Client: My target is a CXXC motif protein from Streptophyta: MVNFMLMISAELENLTNLQPQGGVDDPNFPYFFKLKCGRCGEVSQKETCVSLNDTVPLPAGRGTTHLVQKCKFCASVSTVTMIPGKGKPLTQETTESGKFSPLMLFDCRGYEPIDFVFGTGWKVESLEGTKFENVDLSSGDFSEYDEKGECPVMISNLRATFDVVK

The starting nanobody is: QLQLVESGGGLVQAGGSLRLSCTASGSVVYMGWFRQGPGKEREFVAFIAVPRGLTYYVDSVKGRFTISRDNAKNTLYLQMNSLKSEDTAVYYCAAHIRPNTDEVYWGKGTRVTVSS

Backbone model:
Amino acid sequence: MVNFMLMISAELENLTNLQPQGGVDDPNFPYFFKLKCGRCGEVSQKETCVSLNDTVPLPAGRGTTHLVQKCKFCASVSTVTMIPGKGKPLTQETTESGKFSPLMLFDCRGYEPIDFVFGTGWKVESLEGTKFENVDLSSGDFSEYDEKGECPVMISNLRATFDVVK
Amino acid sequence: QLQLVESGGGLVQAGGSLRLSCTASGSVVYMGWFRQGPGKEREFVAFIAVPRGLTYYVDSVKGRFTISRDNAKNTLYLQMNSLKSEDTAVYYCAAHIRPNTDEVYWGKGTRVTVSS
């Protein structure tokens, strides 16, 4: 079993606290990514989607997980389990230093997650406190005019990695 | 100190078109247009991010106005089509030279009058 931390980065211009709409542990936030089979190395062509609220039974055992998937090439059965409580909002201070911020921890058994997809369902706020809800990052950027702050606000240069942790 | 020079205002009949220009004397990260109609407060119209070219428009002008920029000439344009009487205003060019600040530079404005 290998734990992977989803780490995200972006350029935040006049914005801070980029996070899922319902917070860092938003139970309905959909995580899209691809899976690389740990046994044969085959990469899924379709994106996998998981969320904290969507659980499935473990095969042949007791308990639940968030994904059970069989490799199409080698038939290995693997699981992905989300571990809440480890993420934080991406702040402007973090992005100014060029650093990544943790978002969600994944317990992966038999798979390596890769290629996280920035989609919809985000929130962010201006430095002046204006809240931007249900932000769509699927185009790779976001721009608005903040009337309260009297300035443009922007998200760009979105990046994500899955980092191995103990 | 950044200088902004607008041009292209004038009198036009409803349904007509005008193109506004604004030339900046130095580097900018955002440029945009604001307008102030008779008896109204100045309102945001559109902006463009430099050099990425990302744009944003107020809803009342979407589909009718197009903001663009010639980076070589350091010149901002606003193409205004399907003009309405409510578009009558003094149009101001605005620019920011840095992100993450509230510092904004303003042009003197150019008058647009849309007659019925």
């Amino acid at each position: 079993m290998v734990n992977f931390m989803l780490m995200i980065s972006a350029e935040l211009e006049n914005l801070t606290n980029l996070q899922p709409q319902g917070g860092v542990d938003d139970p309905n936030f959909p995580y899209f990514f691809k899976l690389k089979c740990g046994r044969c190395g085959e990469v899924s062509q379709k994106e996998t989607c998981v969320s904290l609220n969507d659980t499935v039974p473990l095969p042949a055992g007791r308990g639940t997980t968030h994904l059970v998937q069989k490799c199409k090439f080698c038939a290995s059965v693997s699981t992905v389990t989300m571990i809440p409580g480890k993420g934080k909002p991406l702040t402007q201070e973090t992005t100014e230093s060029g650093k990544f911020s943790p978002l969600m921890l994944f317990d992966c058994r038999g798979y390596e997650p890769i290629d996280f997809v920035f989609g919809t369902g985000w929130k962010v706020e201006s430095l002046e406190g204006t809240k931007f809800e249900n932000v769509d990052l699927s185009s790779g950027d976001f721009s608005e005019y903040d009337e309260k702050g009297e300035c443009p606000v922007m998200i760009s240069n979105l990046r994500a990695t899955f980092d191995v942790v103990k | 100190q950044l200088q902004l020079v607008e041009s292209g205002g004038g009198l036009v009949q409803a349904g007509g078109s005008l193109r506004l220009s604004c030339t900046a004397s130095g580097s900018v990260v955002y440029m945009g247009w604001f307008r102030q109609g008779p008896g109204k407060e100045r309102e945001f119209v559109a902006f463009i991010a430099v050099p990425r070219g990302l744009t944003y428009y107020v809803d009342s002008v979407k589909g009718r106005f197009t903001i663009s920029r010639d980076n070589a000439k350091n010149t901002l344009y606003l193409q205004m089509n399907s003009l309405k009487s409510e578009d009558t205003a003094v149009y101001y060019c605005a620019a920011h030279i840095r992100p993450n600040t509230d510092e904004v530079y303003w042009g003197k404005g150019t008058r647009v009058t849309v007659s019925s």

What is the site like?

Consultant: It centres on target strands E11–E13, S143–Y145 and E150–S156, with N14, D141 and Q92 nearby. Acidic residues flank a hydrophobic patch of Y145, P152 and M154. Binder Y30, F47 and Y56 help cover that patch, R52 pairs with target E11 and E13, and binder N100 hydrogen-bonds to target N14 and Q92. Numbering runs sequentially along each chain. All structures and outcomes here are computed, not measured.

Client: Would the P51→R/Y56→F variant be predicted to bind less well than the start?

Consultant: No, better, and both mutations carry forward. P51 has no steady contact, whereas R51 forms salt bridges with target E11 and E13, and binder R52 turns to target D141. F56 gives up tyrosine's hydrogen bond to target E144 but extends its packing to S143 and P152. Either mutation could be responsible.

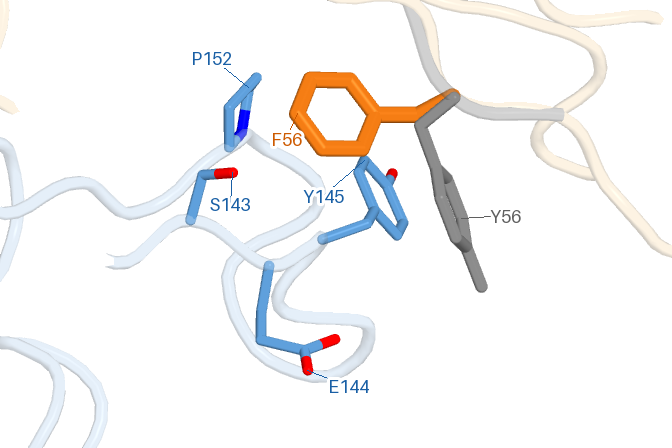
Y56→F beside target S143, E144, Y145 and P152 (blue), with the old side chain (gray) overlaid on the pose of the new (orange). In every panel, a dashed line is a polar contact in that particular model; the text goes by what most predictions agree on, which may be fewer bonds.

Client: Say we add F47→L/L54→I. Predicted gain, loss, or no real change?

Consultant: Gain, making this the best design so far. L47 rests on target P152 as phenylalanine does. L54 only grazes target S143 and M154, while I54 settles against S143. The branched shape may fit better there, though neither mutation is tested alone.

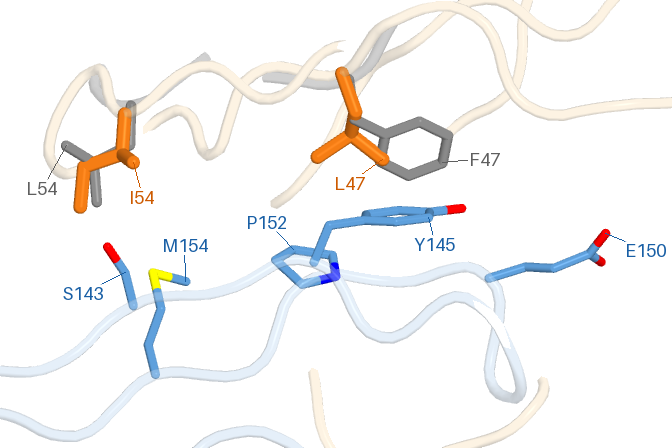
F47→L/L54→I with target S143, P152 and M154.

Client: Is Y30→F/L47→D/R51→N/I54→V modelled as a stronger binder than that design, or a weaker one?

Consultant: A much weaker one, with no reliable pose, so it is set aside. F30 lacks the hydroxyl for hydrogen bonding to target E13 and N14, and N51 lacks the charge to pair with E11 and E13. D47 would also put a charge against target P152. Any of these could hurt.

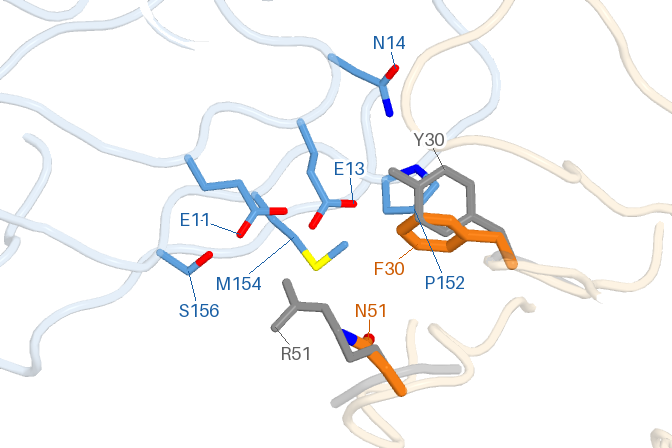
Y30→F/R51→N overlaid on the earlier pose, near target E11, E13 and N14.

Client: Is Y30→F/A49→S/R52→N/F56→Y likely to strengthen binding?

Consultant: No, predicted binding falls sharply, and the binder's placement is uncertain. N52 cannot keep the salt bridge to target D141, and S49 brings a polar group to target M154. Position 30 also loses a hydroxyl while 56 regains one, so the blame cannot be divided.

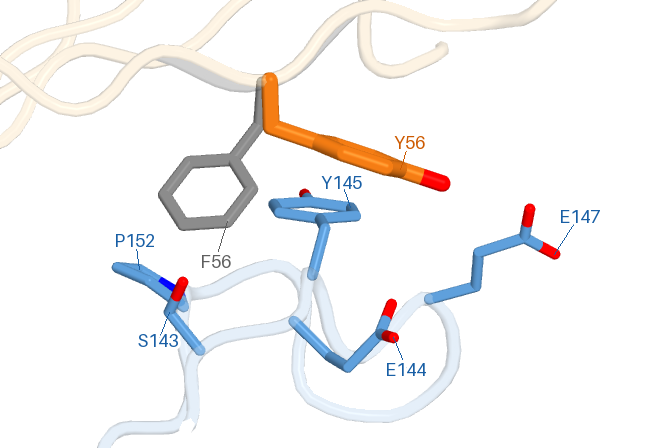
F56→Y overlaid on the earlier pose, near target E144, Y145 and P152.

Client: Would R51→S/I54→Y/F56→V/N100→S be expected to bind less well than the best design so far?

Consultant: Yes, far less well, without a dependable pose. The serines probably forfeit R51's salt bridges and N100's reach to target Q92. Valine offers less surface to target Y145 than phenylalanine, while Y54 may crowd target S143.

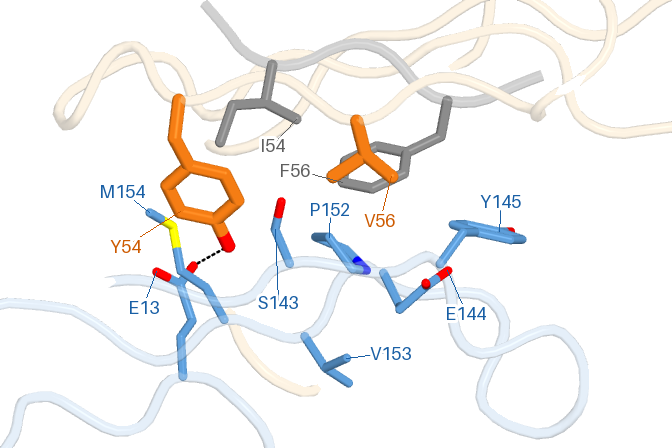
I54→Y/F56→V with target S143, E144, Y145 and M154.

Client: Suppose we introduce P99→G/N100→M. Gain, loss, or no change in the prediction?

Consultant: A large loss, with no trustworthy arrangement. In the best design so far, P99 lies against target E13, and N100 hydrogen-bonds to target N14 and Q92. Glycine probably loosens this binder loop, and methionine lacks asparagine's hydrogen-bonding amide.

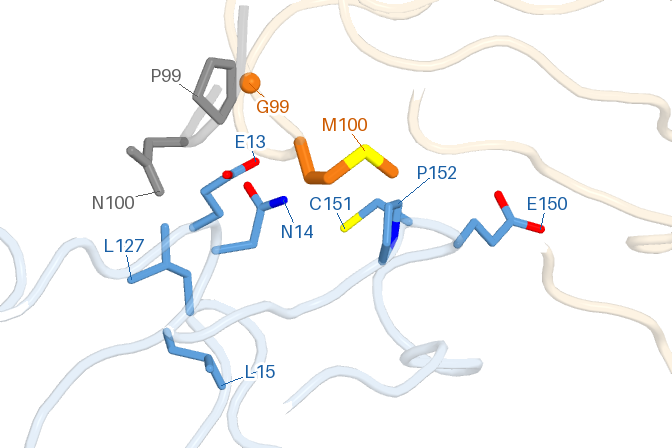
P99→G/N100→M overlaid on the earlier pose, near target E13 and N14.

Client: Which better describes Y30→P/T101→I, a stronger predicted binder or a weaker one?

Consultant: Far weaker, and its pose is unresolved. Y30 hydrogen-bonds to target E13 and N14 and covers P152 and M154, whereas T101 only brushes target N14. Proline, which removes the aromatic ring and constrains the backbone, is the likelier cause.

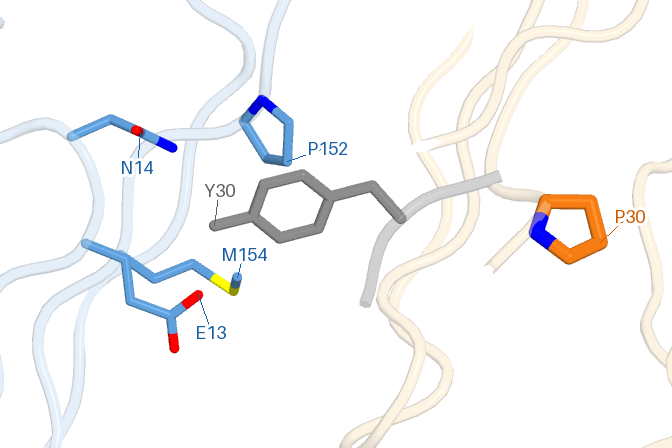
Y30→P overlaid on the earlier pose, near target E13, N14, P152 and M154.

Client: Is R52→Y/H96→Q likely to improve binding?

Consultant: No, it is predicted to weaken it greatly. Y52 meets target M154 and hydrogen-bonds to S156, but the salt bridge to D141 disappears, and binder Y30 loses touch with target M154. Position 96 makes only marginal contact either way. This suggests that a positive charge at 52 matters more than extra packing.

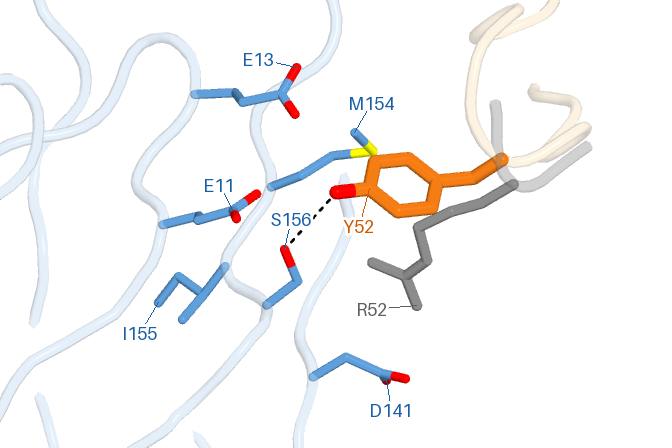
R52→Y with target D141, M154 and S156.

Client: Would R52→L/F56→G/H96→D/N100→G bind less well in the model?

Consultant: Yes, much less well, with no clear placement. It removes the side chains that engage target D141, Y145 and Q92, and D96 may be repelled by target E150.

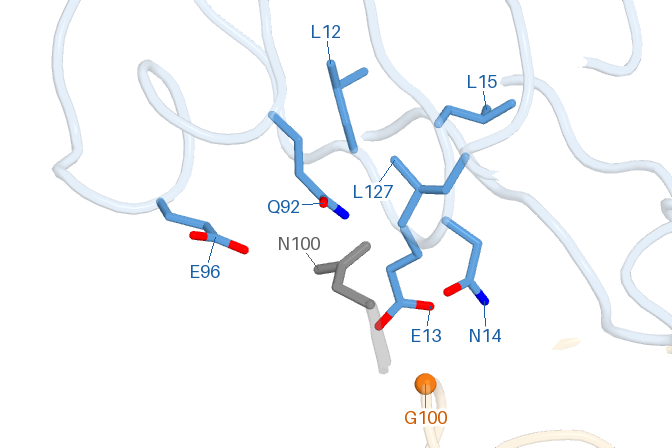
N100→G with target E13, N14 and Q92.

Client: Say we make M31→Q/L47→V/F56→Y/D102→S. Predicted gain, loss, or neither?

Consultant: Loss. Positions 31 and 102 have no steady contact before or after. V47 keeps target P152 and adds Y145, while Y56 keeps most of phenylalanine's packing but loses target S143. These modest differences do not clearly explain the result.

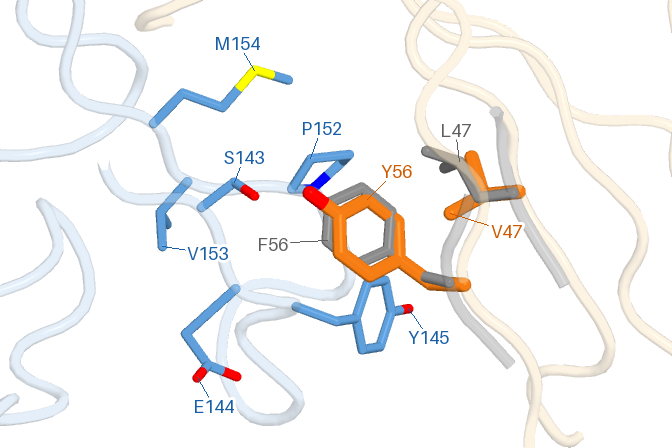
L47→V/F56→Y with target S143, Y145 and P152.

Client: Does L47→V/F56→Y/I97→L/N100→G come out stronger or weaker than the best design so far?

Consultant: Far weaker in the prediction, with no credible pose. It shares V47 and Y56 with the previous design, which suffers less. I97 has no steady contact, so suspicion falls on losing N100's side-chain hydrogen bonds to target N14 and Q92, although that mutation is not isolated.

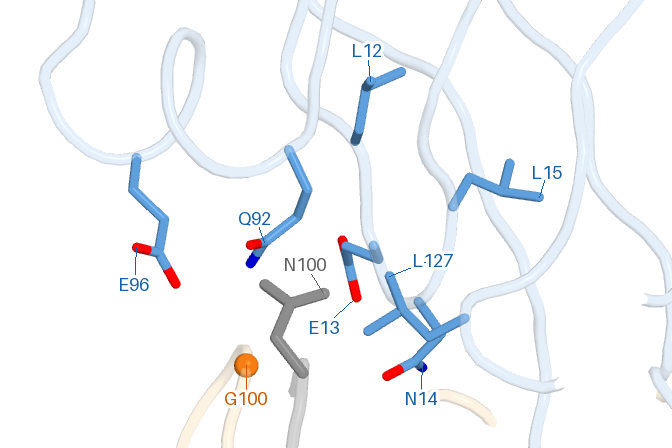
N100→G overlaid on the earlier pose, near target N14 and Q92.

Client: Is Y30→H/F56→M likely to strengthen binding?

Consultant: No, computed binding is much weaker. H30 keeps target E13, P152 and M154 but loses the hydrogen bond to N14. M56 trades target S143 for M154. Binder R51 and R42 lose salt bridges to target E13 and E150 respectively, while R52 gains target E11 and S156. Flexible methionine may pack less well than a ring, but the contacts do not fully explain so large a drop.

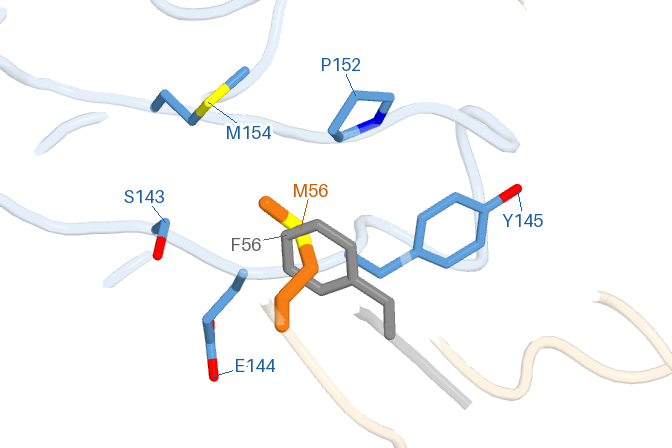
F56→M with target E144, Y145, P152 and M154.

Client: Would Y30→I/I54→F/F56→E/N100→Q be predicted to bind less well?

Consultant: Yes, by a wide margin, and it cannot be placed reliably. E56 would replace a well-packed ring with a negative charge beside target E144. Q100 keeps an amide but may be too long for asparagine's hydrogen bonds. The effects of I30 and F54 cannot be separated from these.

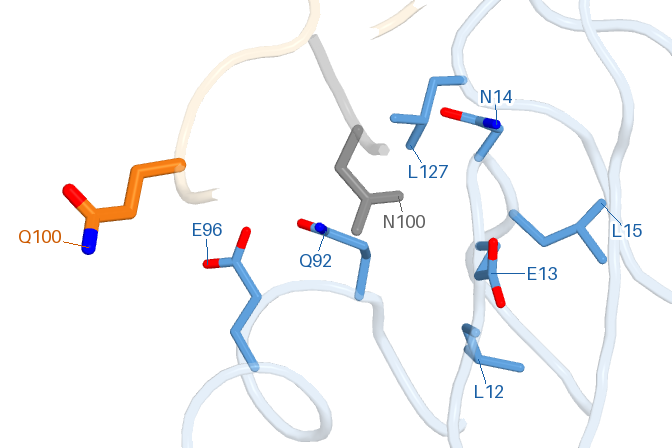
N100→Q overlaid on the earlier pose, near target N14 and Q92.

Client: Suppose we put in R51→Y/R52→H/F56→W/N100→L. Gain, loss, or no real change?

Consultant: A large predicted loss, with no settled pose. The arginines that pair with target E11, E13 and D141 are gone, L100 has no polar side chain for target Q92, and tryptophan may be too bulky beside target Y145.

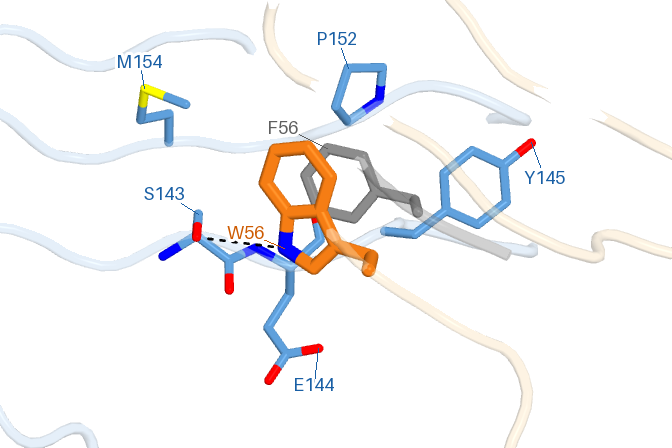
F56→W with target S143, E144, Y145 and P152.

Client: Is Y30→I/L47→F/D102→S/V104→K a stronger or weaker predicted binder than the best design so far?

Consultant: A stronger one, and its mutations are kept. The pose shifts. I30 loses tyrosine's hydrogen bonds but lies against target E13, P152 and M154, and F47 reaches beyond target P152 to E144 and M154. Positions 102 and 104 previously lack steady contact. Now S102 skims target G149–C151, and K104 hydrogen-bonds to the backbone of target E150. Binder R52 gains target E11 and N157, while R51 loses its salt bridge to target E13, and R42 its bridge to target E150. Broader packing and a more positive charge may both help, but no single mutation can take the credit.

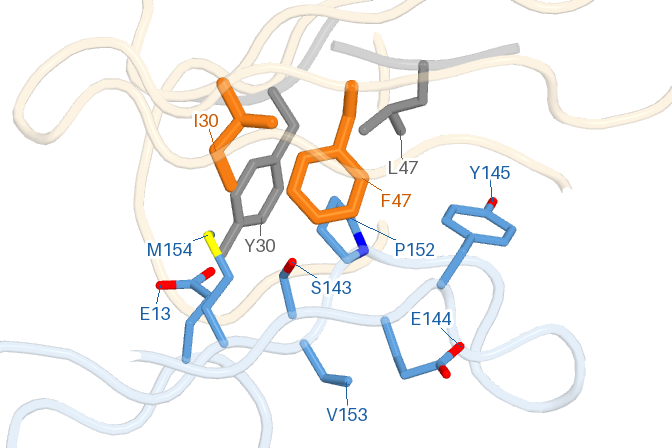
Y30→I/L47→F with target E13, E144, P152 and M154.

Client: Which design is best overall?

Consultant: That one, predicted to bind far better than the start, with a confidently modelled interface. It carries Y30→I/P51→R/L54→I/Y56→F/D102→S/V104→K, with position 47 back to phenylalanine: QLQLVESGGGLVQAGGSLRLSCTASGSVVIMGWFRQGPGKEREFVAFIAVRRGITFYVDSVKGRFTISRDNAKNTLYLQMNSLKSEDTAVYYCAAHIRPNTSEKYWGKGTRVTVSS

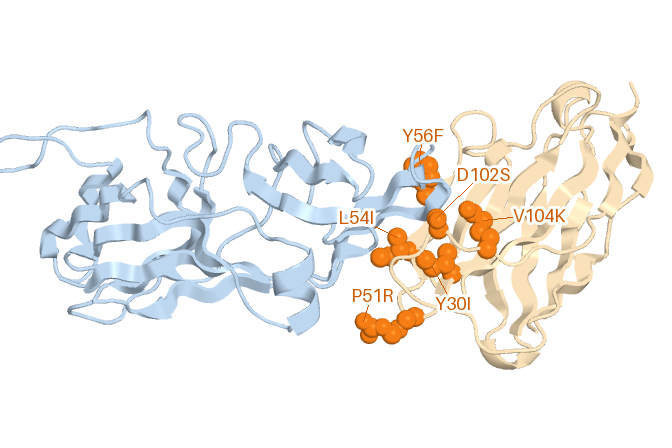
The final complex, with the target pale blue, the binder pale orange and side chains that differ from the start as orange spheres.

Client: So what does this target want from a binder?

Consultant: The predictions favor hydrophobic cover for target Y145, P152 and M154, supplied by binder I30, F34, F44, F47, A49, I54 and F56. Tyrosine at 30 and leucine at 47 also appear in improved designs. Around that patch, they favor arginines at 51 and 52 facing the target's acidic residues, asparagine at 100 for target N14 and Q92, and possibly lysine at 104 near target E150.

They argue against acidic side chains at 47 or 56, proline at 30, losing either arginine, and replacing F56 or N100. Every design changes several residues together, so these preferences are inferences from combinations.